# Reading an antibody interface with a helix-turn-helix regulator

The target is a helix-turn-helix transcriptional regulator from Nocardiaceae, possibly just one domain of it.

Target sequence: MATRTKKNRPPTRRKEVWMRVKDGGQIRRWRKQKHFSQRELAYLVRRTQSTIYLIETGKLTSITEDLGVAIAARLDVPWEDLFDAHEVEFMPAVAHAARSKSQPISA

The starting design is an antibody Fv, made of heavy-chain and light-chain variable domains, and the prediction cannot place it on the target with confidence.

Starting sequences: VH: EVQLQQSGPELVKPGASVKISCKTSGYVFTRYRIYWVKQSLGKSLEWIGGNDIETDKITYKQFFKGKATLTVDKSSSTAYMELRSLTSEDSAVYYCARNNLDLPYVFAFWGQGTSVTVSS VL: DIVMTQSQKFMSTSVGDRVSVTCKSSQNIQDLVAWYQQKPGQSPKALIYSASYRFSGVPDHFTGSGSGTDFTLTISNVQSADLAEYFCQQYINEPSTFGGGTKLEIK

All structures and effects on binding described here are computed, and none has been measured. Residues are numbered sequentially along each chain, with no antibody numbering scheme. Each variant is built on, and compared with, the best design so far, called the baseline.

## The CDR-H1 and CDR-L3 loops

What does heavy-chain Y27K, in CDR-H1, do to the starting design?

Result: Predicted binding is reduced. Neither the aromatic tyrosine nor the positively charged lysine gives a reliable pose, so no contacts can explain the difference. Tyr27 stays.

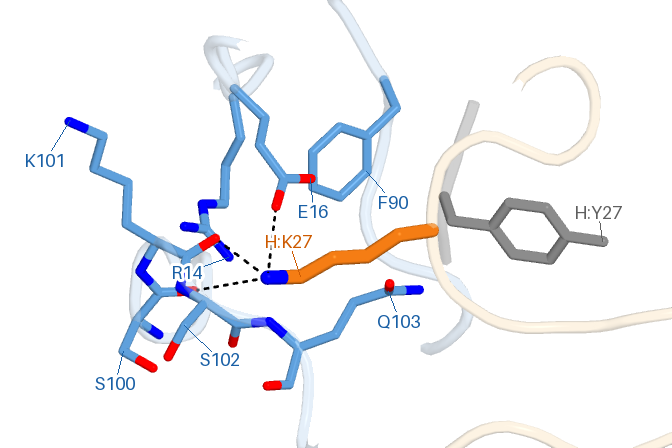
Heavy-chain Y27K with target Arg14, Glu16 and Phe90, showing the old side chain in gray, the new one in orange and target residues in blue. Here and below, any dashes link polar atoms that lie close in one sampled model; only those that persist from model to model count as bonds in the text.

How does light-chain P95Q, in CDR-L3, fare?

Result: It comes out far ahead in the prediction and becomes the baseline. Gln95 makes no consistent contact with the target, so the benefit is probably indirect. Removing proline's backbone constraint may let the loop take a more suitable shape.

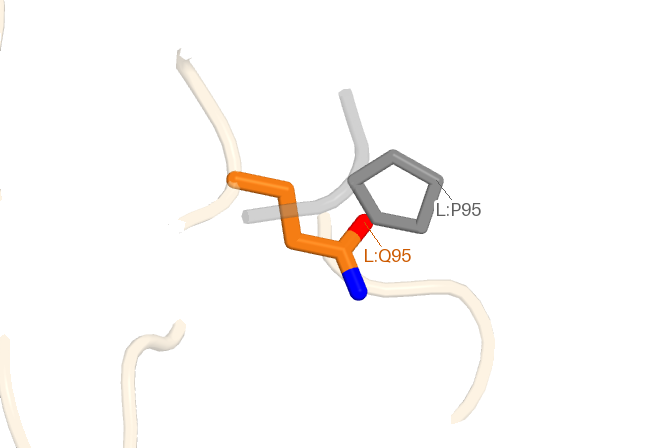
Light-chain P95Q, with no target residue near enough to be drawn.

## The CDR-H3 loop

What follows from heavy-chain D102I?

Result: Predicted binding is greatly reduced, and Asp102 is retained. The aspartate forms a salt bridge with target Arg47, packs against Ile63 and Thr64, and hydrogen bonds to Thr64, including its backbone. With isoleucine, the pose becomes uncertain. A hydrocarbon side chain offers neither charge nor hydrogen bonds, which suggests that this site needs a polar anchor.

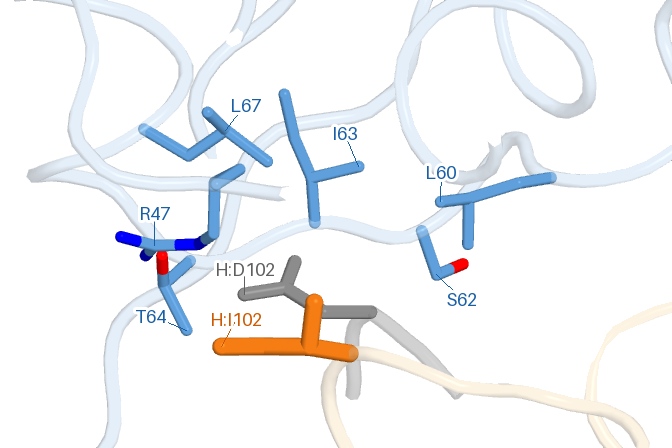
Heavy-chain D102I, with the variant laid onto the earlier pose beside target Arg47, Ile63 and Thr64.

How does heavy-chain P104I compare with the baseline?

Result: The variant falls behind in the prediction and is dropped. Pro104 rests against target Leu54 and Leu60, whereas isoleucine only grazes them and Thr51. The binder moves, and heavy-chain Leu101, light-chain Gln30 and light-chain Asp31 lose contacts with target Trp18, Tyr53 and Ser50, respectively. Proline probably supplies loop shape as well as a nonpolar surface.

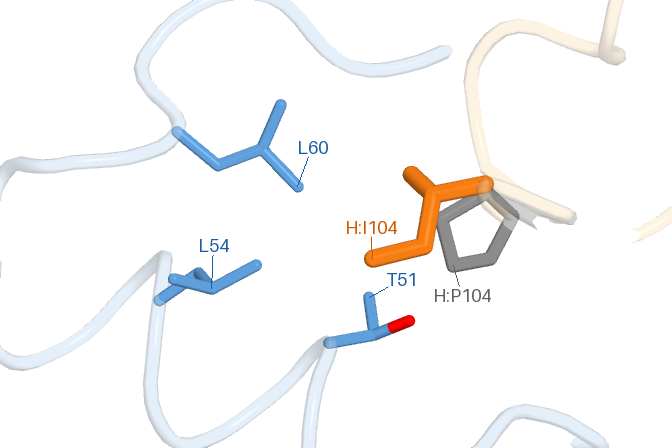
Heavy-chain P104I, with the old binder laid onto the new pose beside target Thr51, Leu54 and Leu60.

What happens with heavy-chain D102E?

Result: Predicted binding is improved, and Glu102 joins the baseline. It keeps the salt bridge to target Arg47 and a hydrogen bond to Thr64, while its packing moves from Ile63 and Thr64 to Leu60 and Leu67. In the adjusted pose, light-chain Ile92 meets target Tyr53, though heavy-chain Leu101 leaves target Trp18 and Ser62. The extra methylene seems to let the acid reach nonpolar neighbors while still pairing its charge.

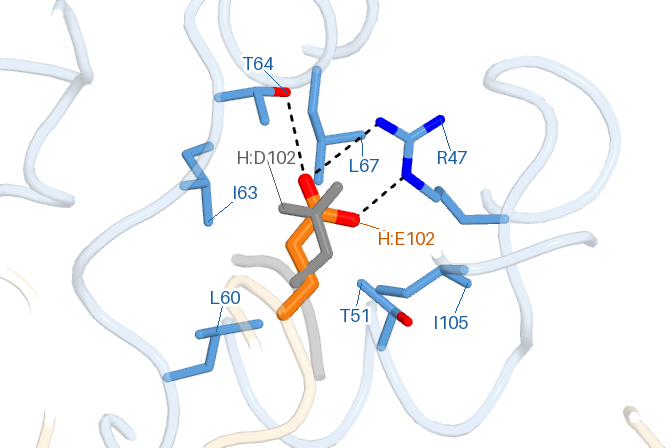
Heavy-chain D102E among target Arg47, Leu60, Ile63, Thr64 and Leu67.

Where does heavy-chain E102D/Y105F stand?

Result: It is behind in the prediction, so the baseline holds. Asp102 still pairs with target Arg47 and bonds to the Thr64 backbone, but no longer packs against Leu60 or Leu67. Phe105 lies against target Lys59, as tyrosine does. The loss fits the earlier preference for glutamate, although the missing tyrosine hydroxyl may also matter.

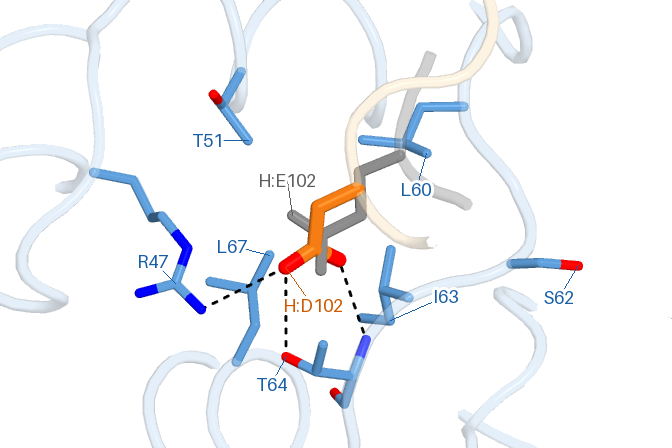
The heavy-chain E102D change beside target Arg47, Leu60, Thr64 and Leu67.

## The CDR-H1 and CDR-H2 loops

What is the effect of heavy-chain R31K/E54D?

Result: Predicted binding is greatly improved, and both changes are carried forward. Lys31 keeps arginine's salt bridge to target Glu16 and its packing on Trp18, but lacks the bond to the Val17 backbone. Asp54 keeps the salt bridge to target Arg20 and gives up glutamate's other contacts with Trp18, Arg20 and Ser62.

As the binder resettles, heavy-chain Asp52 also pairs with target Arg20, and heavy-chain Leu101 regains target Trp18 and Ser62. Smaller side chains of the same charge may fit this strand surface better, but neither change can be credited alone.

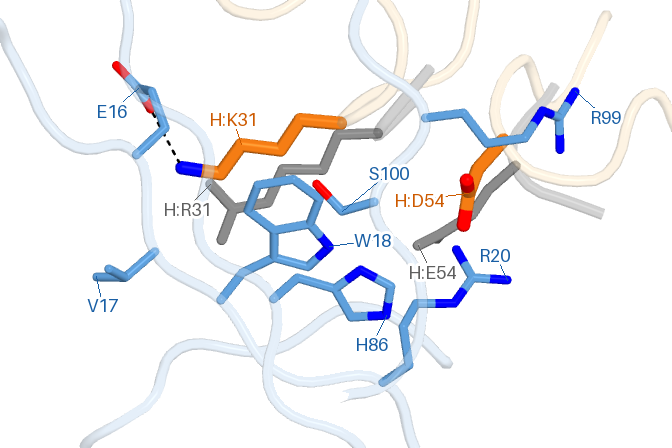
Heavy-chain R31K/E54D beside target Glu16, Val17, Trp18 and Arg20.

What does heavy-chain I53V do?

Result: Predicted binding is essentially unchanged, and Ile53 stays. The pose shifts, but neither side chain engages the target consistently, which is probably why one methylene matters little.

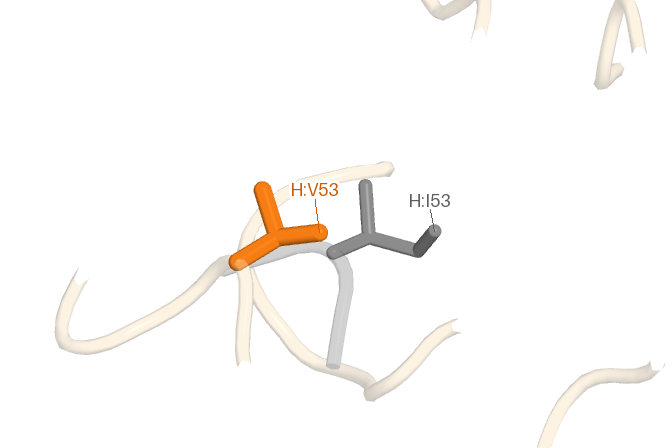
Heavy-chain I53V, with no target residue within drawing range.

How does heavy-chain F29T/D52S perform?

Result: This pair lands far behind in the prediction and is discarded. Ser52 loses the salt bridge to target Arg20. Thr29 packs against target Phe90, where Phe29 has no stable contact, and heavy-chain Tyr27 gains target Met91. However, heavy-chain Val28 loses target Glu16, Val88 and Phe90. Phe29 may support CDR-H1 from within, though its role cannot be separated from the lost charge.

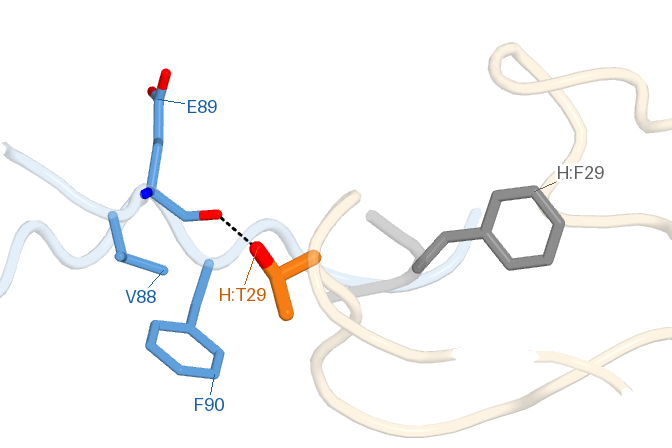
Heavy-chain F29T, with the old binder laid onto the new pose beside target Val88, Glu89 and Phe90.

What comes of heavy-chain T55V?

Result: The prediction puts it about level with the baseline, and it is not adopted. These similarly shaped side chains both just brush target Arg20, so the hydroxyl appears dispensable. A new hydrogen bond from heavy-chain Arg33 to target Thr61 brings no evident advantage.

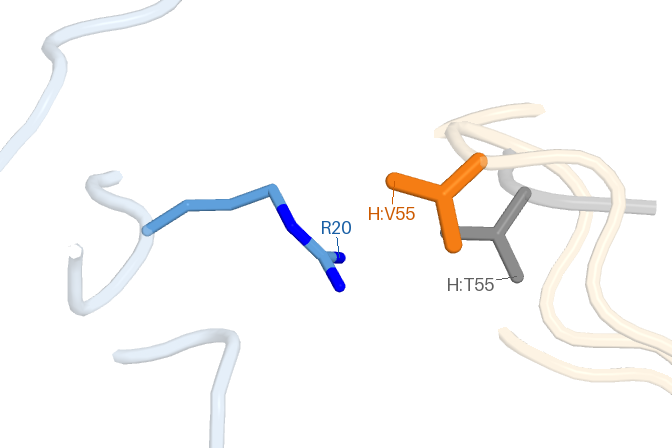
Heavy-chain T55V next to target Arg20.

## The light-chain loops

How does light-chain L32N, in CDR-L1, affect the design?

Result: Predicted binding is sharply reduced, so Leu32 remains. Leucine packs against Ser50, Tyr53 and Leu54 on a target helix, while asparagine offers only a hydrogen bond to Ser50. The binder shifts, and heavy-chain Asp52, Leu101 and Glu102 lose contacts with target Arg20, Trp18 and Ser62, respectively. This largely nonpolar patch apparently helps position both chains.

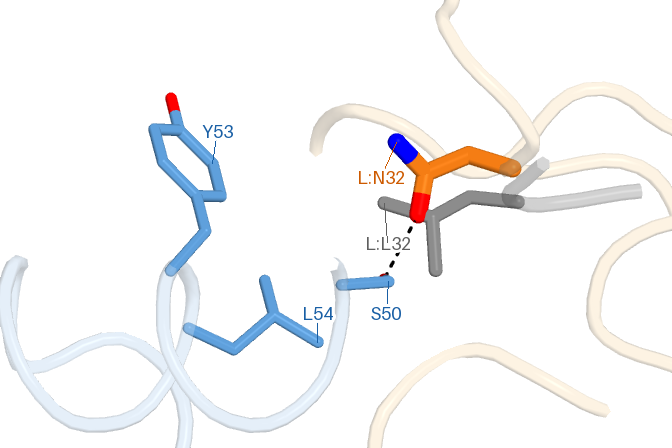
Light-chain L32N against target Ser50, Tyr53 and Leu54.

What about light-chain I92M, in CDR-L3?

Result: Predicted binding is about the same, and the baseline keeps Ile92. Despite a shift in pose, both residues pack against target Tyr53 and use their backbone to hydrogen bond with Lys59. Either nonpolar side chain seems adequate, and the backbone bond needs no particular one.

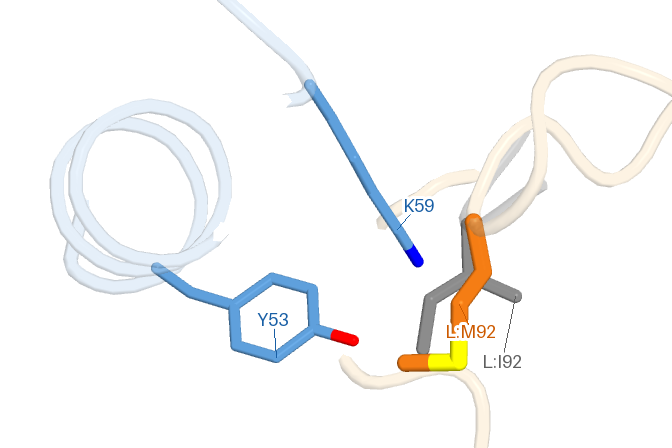
Light-chain I92M beside target Tyr53 and Lys59.

## Across the heavy-chain loops

What does heavy-chain Y105P, in CDR-H3, bring?

Result: The variant trails far behind in the prediction and is set aside. In this baseline, Tyr105 packs against target Lys59 and hydrogen bonds to its backbone. Proline does neither and may also distort the loop. The shifted pose gains a bond from heavy-chain Arg33 to target Thr61, which does not compensate.

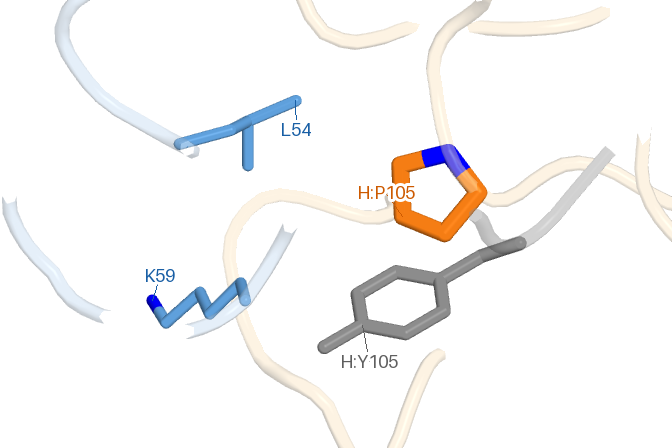
Heavy-chain Y105P near target Leu54 and Lys59.

How does heavy-chain F29N/L101Y turn out?

Result: Predicted binding is much reduced, and neither change is kept. The binder adopts a different pose. Leu101 packs against target Trp18, Ser62, Ile63 and Thr64, but tyrosine retains only Trp18 and Thr64. Asn29 merely skims target Trp18 and Val88 through Phe90. A bulky ring at 101, lost internal support at 29, or both could be responsible.

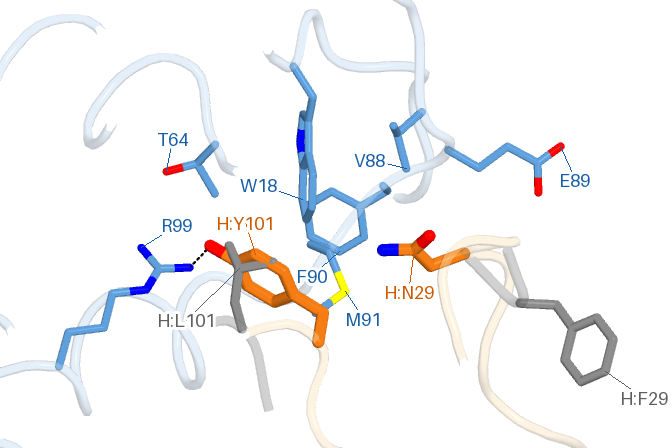
Heavy-chain F29N/L101Y with target Trp18, Thr64, Val88 and Phe90.

What happens with heavy-chain Y27R/L101P?

Result: In the prediction it comes out far behind, leaving the baseline in place. Arg27 packs against target Phe90, which tyrosine only grazes, but Pro101 keeps just Trp18 of leucine's partners. Heavy-chain Glu102 loses target Ser62 and Ile63, and heavy-chain Asp52 loses target Arg20. New contacts from light-chain Gln30 and Ser50 to target Gln49 and Thr48 do not make up the difference. Proline may disrupt CDR-H3, though Y27R could contribute, since Y27K also reduces predicted binding.

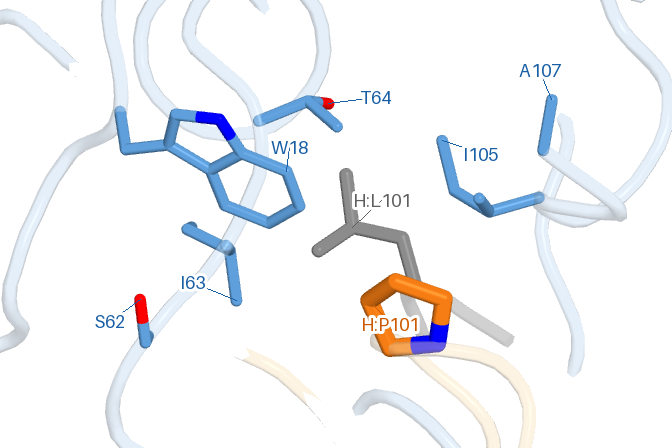
The heavy-chain L101P change beside target Trp18, Ser62, Ile63 and Thr64.

What does heavy-chain I53S, in CDR-H2, do?

Result: Predicted binding is roughly unchanged, and Ile53 is retained. Like isoleucine and valine, serine has no lasting contact with the target. The pose shifts and heavy-chain Asp52 loses its salt bridge to target Arg20, suggesting that this bridge alone is not essential.

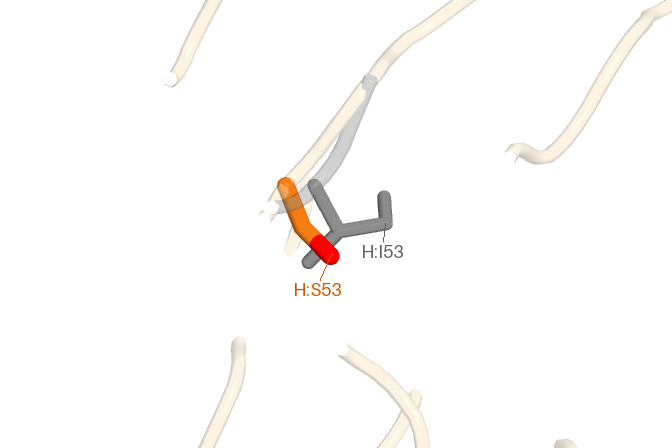
Heavy-chain I53S, with no target residue close enough to show.

## The whole interface

The best design combines light-chain P95Q with heavy-chain R31K/E54D/D102E. It comes out far ahead of the start in the prediction, with a confidently modelled interface.

Final sequences: VH: EVQLQQSGPELVKPGASVKISCKTSGYVFTKYRIYWVKQSLGKSLEWIGGNDIDTDKITYKQFFKGKATLTVDKSSSTAYMELRSLTSEDSAVYYCARNNLELPYVFAFWGQGTSVTVSS VL: DIVMTQSQKFMSTSVGDRVSVTCKSSQNIQDLVAWYQQKPGQSPKALIYSASYRFSGVPDHFTGSGSGTDFTLTISNVQSADLAEYFCQQYINEQSTFGGGTKLEIK

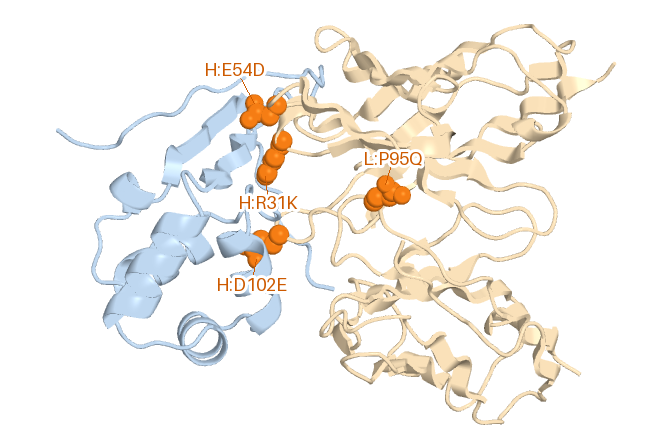
The final complex, with the target in pale blue, the binder in pale orange and side chains that differ from the start as orange spheres.

The predictions favor an acid at heavy-chain 102, preferably glutamate, to pair with target Arg47 and bond to Thr64. Around it in CDR-H3, they favor Leu101 against target Trp18 and Ser62 through Thr64, Pro104 against Leu60, and Tyr105 against Lys59.

On the target's strands, they favor complementary charges, with heavy-chain Lys31 facing Glu16 and heavy-chain Asp52 and Asp54 facing Arg20. Heavy-chain Val28 adds nonpolar packing on target Val88 and Phe90. The target helix carrying Tyr53 suits nonpolar side chains at light-chain 32 and 92, while light-chain 95 does better as glutamine than proline despite having no steady contact.

Heavy-chain 53 and 55 tolerate the changes tried. The predictions argue against removing the acid at heavy-chain 102, replacing light-chain Leu32 with a polar residue, or putting isoleucine at heavy-chain 104 or proline at 105. They also advise caution with a positive charge at heavy-chain 27, and with replacing heavy-chain Phe29 or Leu101, although those two are tested only alongside other changes.